The target was a GIY-YIG domain-containing protein from a viral metagenome, possibly a single domain of it.

Target sequence: MWNVYLLEDLDHKRTYVGATLDIHRRLLQHNGIQAGGARATSGREWSRVCHVTGFPHQKSALQFEWKWKNLSKKEVGKTALGRRIQALIVLLNLEQSTSKATDYKEYVDNLQVVWEDSRNVVDV

Starting nanobody, numbered sequentially along the chain: EVQLVESGGGLVQAGGSLRLSCAASGSISNFLQMGWYRQAPGKQRVVVASILSSGVTRYSNSVKGRFTISRDNAKNTVYLQMNSLKPEDTAVYYCWLQYPLRPNYWGQGTQVTVSS

All structures and outcomes here were computed rather than measured, so every effect on binding is a prediction.

The first variant carried Leu101→Tyr in the binder's CDR3, where the leucine lay against target Ile85 and Trp115. Predicted affinity fell sharply from that of the starting design. The variant had no reliable bound pose, so its contacts could not be read. A bulky, rigid phenol may have fitted poorly where the leucine had sat.

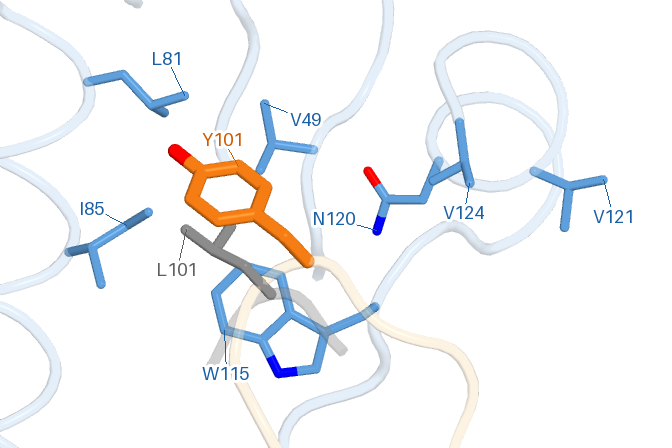
Leu101→Tyr near target Leu81, Ile85 and Trp115, with the old side chain in gray, the new one in orange and target residues in blue. Here and below, any dashes link polar atoms that lie close in one sampled model; the text goes by what most predictions agree on, which may be fewer bonds.

Tyr99→Ser changed a CDR3 residue that only grazed target Trp115. The modelled interaction became much weaker, and the nanobody could not be placed with confidence. So slight a contact did not explain the loss, though the ring may have supported the shape of the loop.

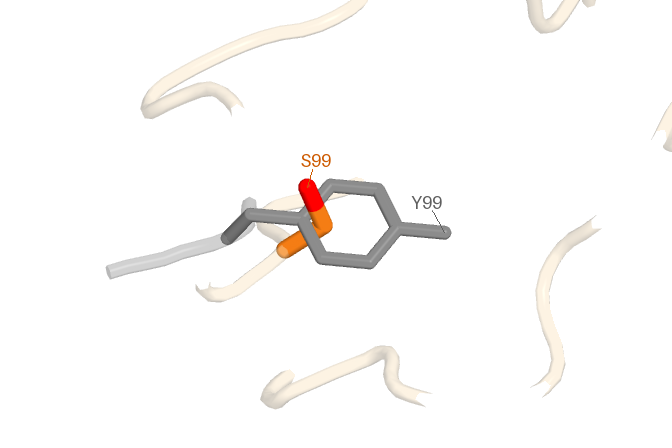
Tyr99→Ser, overlaid on the earlier pose, with no target residue near enough to draw.

In CDR2, Arg58→Gln replaced a side chain that hydrogen-bonded to the backbone of target Leu92. Predicted affinity fell. The glutamine rested against target Asn110 and Leu111 and bonded to the Leu111 backbone. Among other shifts, the bond to target Asn93 passed from binder Ser54 to Ser53, and binder Asn61 lost its packing against target Val108. Glutamine was probably too short to reproduce the arginine's link, and the new contacts apparently did not compensate.

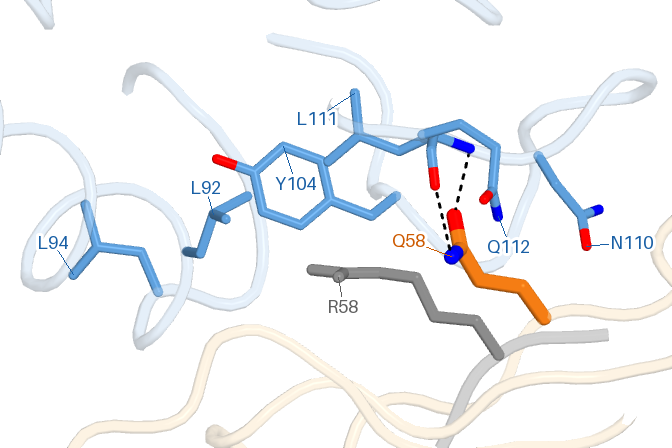
Arg58→Gln among target Leu92, Tyr104, Asn110 and Leu111.

The next variant combined Leu52→Ala + Ser54→Ala + Val56→Leu + Leu101→Ser. In CDR2, Leu52 had packed against target Leu92 and Asn93, Ser54 had hydrogen-bonded to that asparagine, and Val56 had brushed it. Leu101 had covered target Ile85 and Trp115. Predicted affinity dropped steeply, and no dependable pose emerged. Trimming both leucines probably removed useful nonpolar surface, but no single mutation could be blamed.

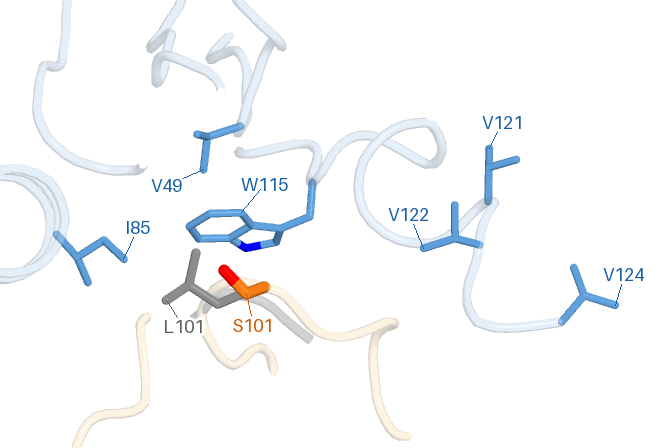
Leu101→Ser near target Val49, Ile85 and Trp115.

Leu101→Glu put an acidic side chain in place of the leucine facing target Ile85 and Trp115. The modelled interaction weakened greatly, leaving the binding geometry uncertain. A carboxylate is costly to strip of water, and this nonpolar patch probably offered little in return.

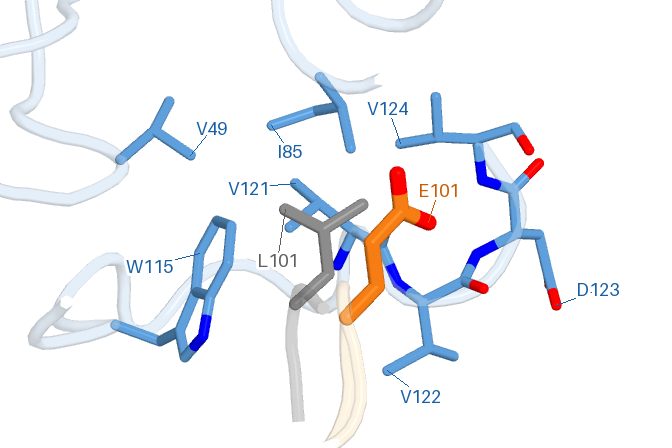
Leu101→Glu, overlaid on the earlier pose, near target Val49, Ile85 and Trp115.

Leu101→Gly removed the side chain that met target Ile85 and Trp115 altogether. A large fall in predicted affinity followed, with no trustworthy pose. Since larger, charged and absent side chains had all fared badly, the site seemed to need both the size and the hydrophobicity of leucine.

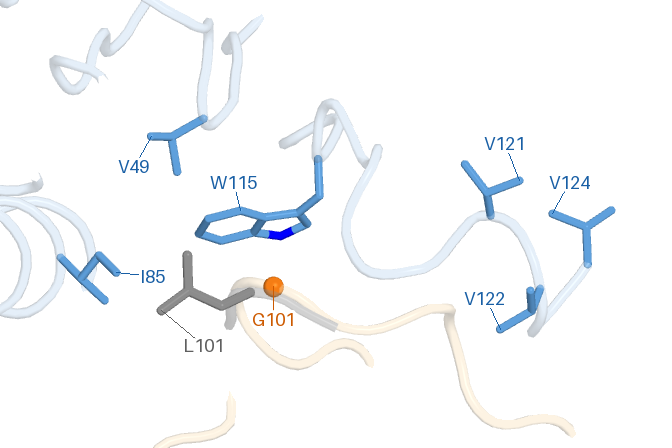
Leu101→Gly near target Ile85, Trp115 and Val121.

Gln98→Leu altered a CDR3 residue that hydrogen-bonded to the backbone of target Val113 and leaned on Trp115. The modelled interaction got far weaker, and no convincing complex was obtained. Leucine has a similar size but no amide, which suggested that the hydrogen bond mattered and nonpolar contact could not replace it.

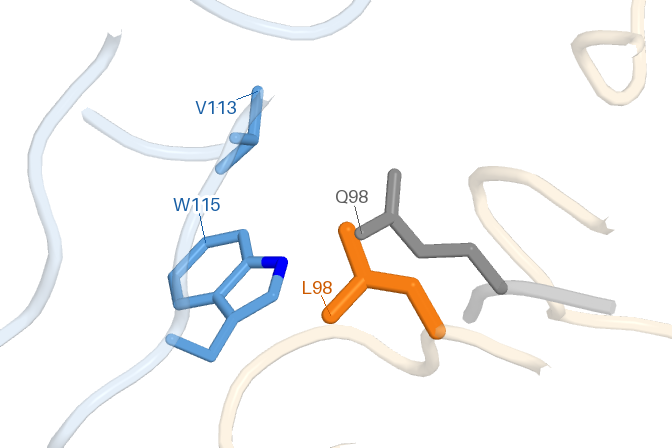
Gln98→Leu beside target Val113 and Trp115.

Ser50→Asn lengthened a CDR2 residue that had no consistent contact with the target. Predicted affinity was essentially unchanged. The asparagine formed a hydrogen bond to target Asn110, perhaps only repaying the bonds to water that it displaced. The starting nanobody remained the best design so far.

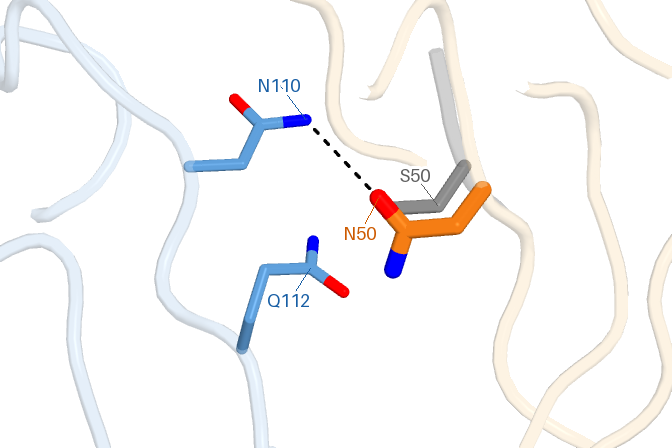
Ser50→Asn beside target Asn110 and Gln112.

Ser50→Leu + Leu52→Thr + Tyr99→Val + Leu101→Asn spanned CDR2 and CDR3. Ser50 had lacked a stable partner and Tyr99 had skimmed target Trp115, while Leu52 had lain against target Leu92 and Asn93, and Leu101 against target Ile85 and Trp115. Predicted affinity fell a long way, and the pose was unresolved. The result agreed with the earlier sensitivity of positions 99 and 101, without isolating either.

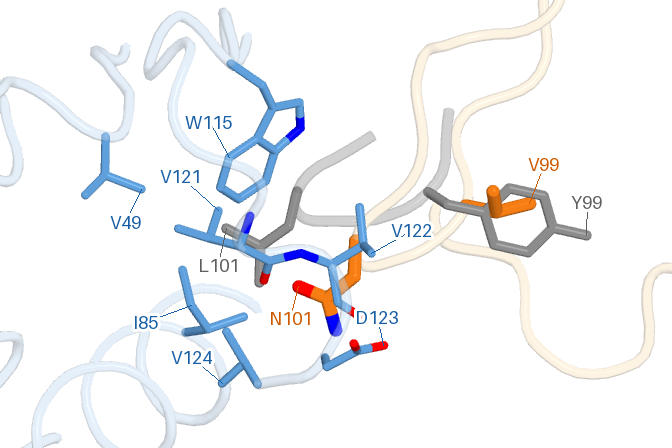
Tyr99→Val + Leu101→Asn, overlaid on the earlier pose, with target Val49, Ile85 and Trp115.

Another variant carried Ser54→Ile + Arg58→Leu + Trp96→Phe + Arg102→Leu. Ser54 and Arg58 had hydrogen-bonded to target Asn93 and the Leu92 backbone, respectively. In CDR3, Trp96 had lightly touched target Gln112, and Arg102 target Trp115. The modelled interaction was much weaker, with no credible placement. Neither new CDR2 side chain could form hydrogen bonds, a plausible cause that could not be separated from the CDR3 changes.

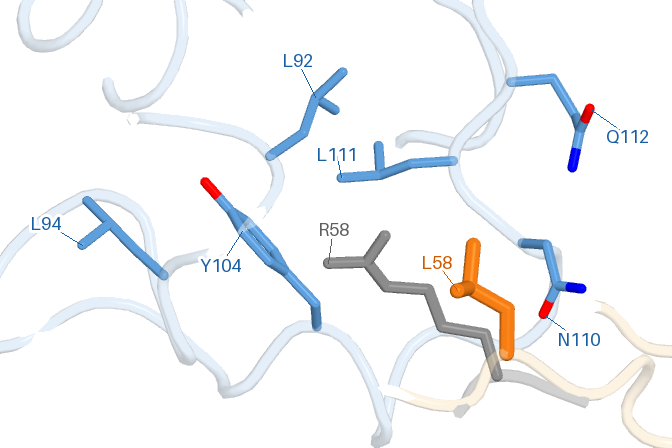
Arg58→Leu, overlaid on the earlier pose, among target Leu92, Leu94, Tyr104 and Asn110.

Tyr59→Pro changed a CDR2 residue whose backbone hydrogen-bonded to target Asn110. Predicted affinity rose, and this became the best design so far. The proline itself hardly met Asn110, and binder Lys64 lost its bond to the backbone of target Tyr107. However, binder Leu32 gained packing against target Ile89, binder Val47 met target Asn110, and binder Arg58 added a bond to the backbone of target Leu94. Proline restricts the main chain and may have seated the surrounding residues more favorably.

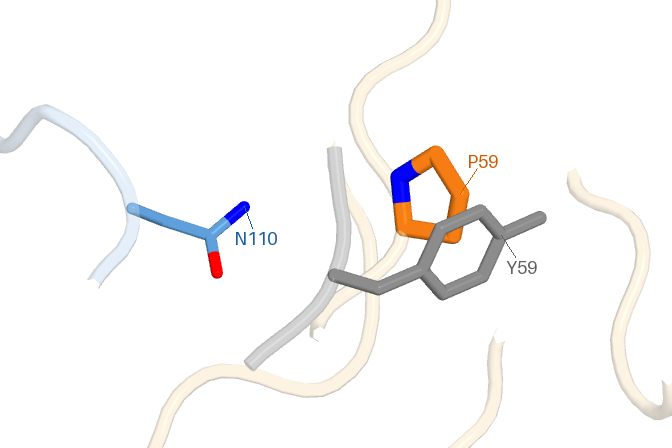
Tyr59→Pro beside target Asn110.

On that background, Asn104→Asp added a negative charge at a binder CDR3 position with no lasting target contact. The modelled interaction got stronger, and the mutation was carried forward. The aspartate made only glancing contact with target Trp115, so the contacts did not explain the gain. An effect on loop shape or electrostatics was possible.

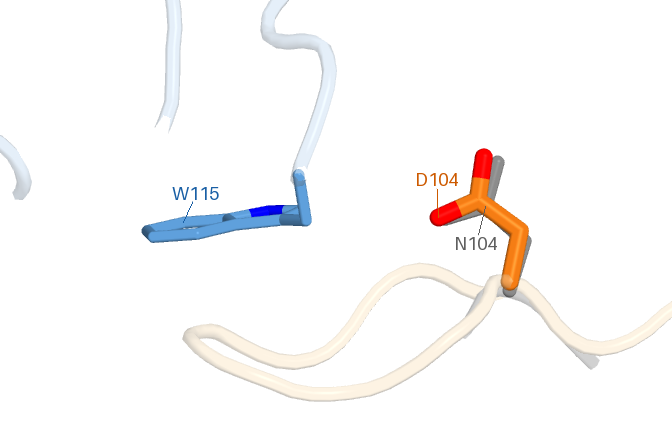
Binder Asn104→Asp near target Trp115.

Leu32→Phe + Ser54→Asp + Tyr99→Phe + Leu101→Gln involved all three CDRs. In the best design so far, Leu32 of CDR1 sat against target Ile89, Leu92 and Val113, and Ser54 bonded to target Asn93. The Tyr99 backbone bonded to target Trp115, and Leu101 contacted target Leu81, Ile85 and Trp115. Predicted affinity fell heavily, and no reliable pose was found. A polar residue at 101 was a likely contributor, although crowding at 32 or charge at 54 could also have mattered.

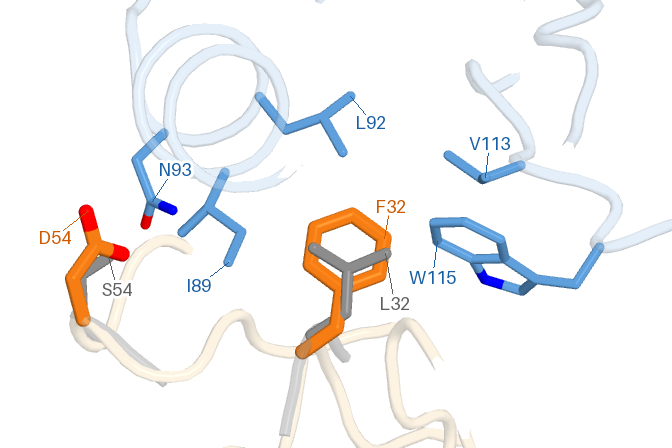
Leu32→Phe + Ser54→Asp, overlaid on the earlier pose, with target Ile89, Leu92, Asn93 and Val113.

Leu52→Met exchanged the branched side chain on target Leu92 and Asn93 for a longer, more flexible one. The modelled interaction held about level, and the variant was not kept. Methionine retained the packing against Asn93 but not Leu92, suggesting some tolerance for nonpolar residues of similar bulk.

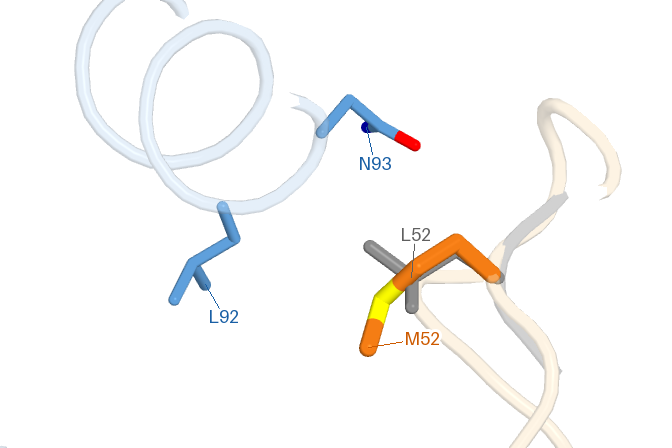
Leu52→Met beside target Leu92 and Asn93.

The same mutation appeared in Leu52→Met + Ser54→Gly + Thr57→Leu + Tyr99→Phe. Beforehand, Leu52 had touched target Leu92 and Asn93, Ser54 had bonded to that asparagine, Thr57 had lacked a regular partner, and the Tyr99 backbone had bonded to target Trp115. Predicted affinity rose, and all four mutations entered the best design so far.

Met52 now lay against target Leu92, the Gly54 backbone bonded to target Asn93, and binder Val56 settled against the same asparagine. Leu57 made no steady contact, while Phe99 preserved both the ring and the backbone bond. Glycine may have let CDR2 fit more closely around Asn93. Because Met52 alone had been neutral, the gain presumably needed at least one of the other mutations.

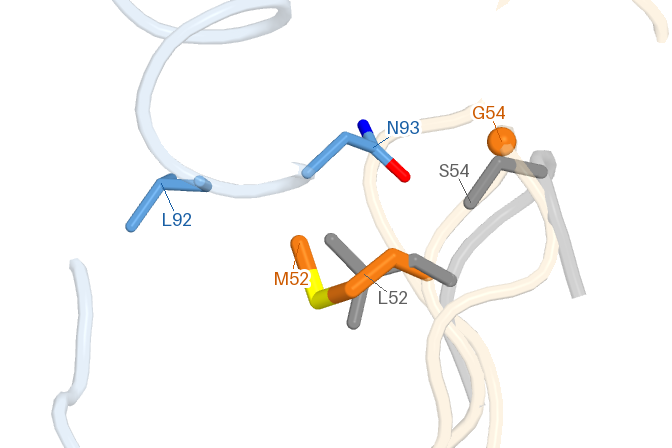
Leu52→Met + Ser54→Gly beside target Leu92 and Asn93.

Arg102→Glu reversed the charge of a CDR3 residue that just reached target Trp115. There was no clear change in predicted affinity, and the arginine was retained. The glutamate's contact with Trp115 was equally faint, so charge at this peripheral position seemed to matter little.

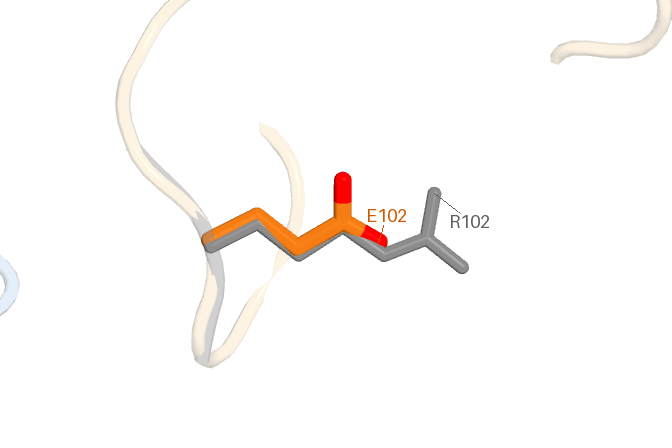
Arg102→Glu, with no target residue close enough to be shown.

Ser53→Leu + Gly55→Tyr + Val56→Asn + Asp104→Trp came next. Ser53 had grazed target Ile89 and Asn93, Gly55 had brushed that asparagine, and Val56 had packed against it. Binder Asp104 had lightly touched target Trp115. The modelled interaction became far weaker, with no well-defined pose, and the variant was dropped. Added bulk may have crowded the target helix around Asn93, but the favorable Asp104 was lost at the same time.

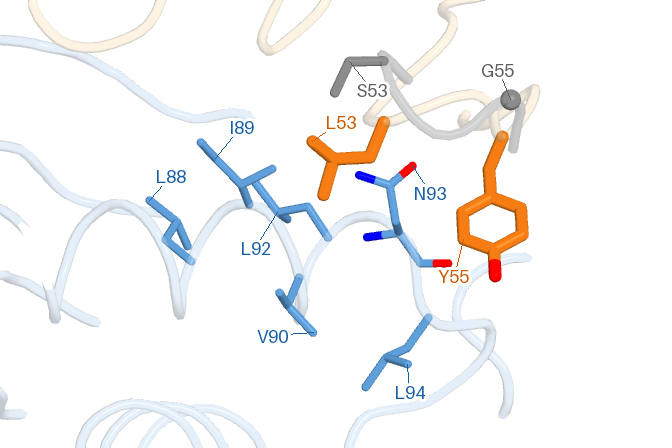
Ser53→Leu + Gly55→Tyr, overlaid on the earlier pose, near target Ile89, Val90, Leu92 and Asn93.

In CDR1, Asn30→Gly removed a side chain that had no persistent contact with the target. Predicted affinity stayed about the same, and the mutation was not adopted. The glycine also lacked a steady partner, consistent with a position outside the interface.

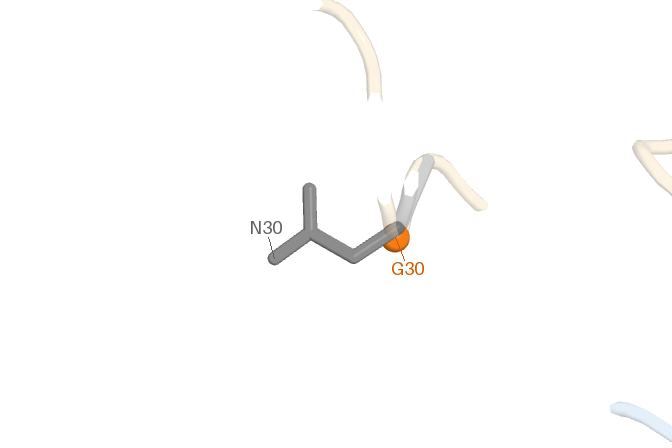
Asn30→Gly, with no target residue within drawing range.

The best design overall carried Leu52→Met + Ser54→Gly + Thr57→Leu + Tyr59→Pro + Tyr99→Phe + Asn104→Asp. Its predicted affinity was far above that of the starting nanobody, and its interface was modelled with confidence.

Final sequence: EVQLVESGGGLVQAGGSLRLSCAASGSISNFLQMGWYRQAPGKQRVVVASIMSGGVLRPSNSVKGRFTISRDNAKNTVYLQMNSLKPEDTAVYYCWLQFPLRPDYWGQGTQVTVSS

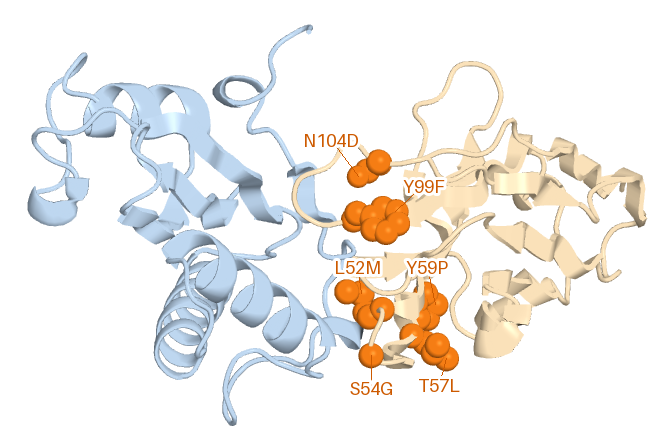
The whole final complex, with the target in pale blue, the binder in pale orange and side chains that differ from the start as orange spheres.

Taken together, the predictions favored a binder that covered the target's nonpolar surface while hydrogen-bonding to its exposed backbone. In CDR3, this meant leucine at 101 against target Leu81, Ile85 and Trp115, with Pro100 alongside. They also favored glutamine at 98 for the backbone of target Val113, and an aromatic residue at 99, whose hydroxyl appeared dispensable. From CDR1, Leu32 extended the nonpolar contact to target Ile89, Leu92 and Val113.

In CDR2, the preferred pattern was leucine or methionine at 52, small residues at 53 to 55 near target Asn93, and arginine at 58 reaching the backbone of target Leu92 and Leu94. The case for small residues rested only on combined mutations. Binder Pro59 and Asp104 each raised predicted affinity despite little direct contact. Framework residues Tyr37, Val47, Asn61 and Lys64 met the target between Lys105 and Gln112, but were never varied.

The predictions argued against replacing binder Leu101 with tyrosine, glutamate or glycine, removing the amide at 98 or the ring at 99, and shortening Arg58. More tentatively, they disfavored bulky side chains at binder positions 53 to 55.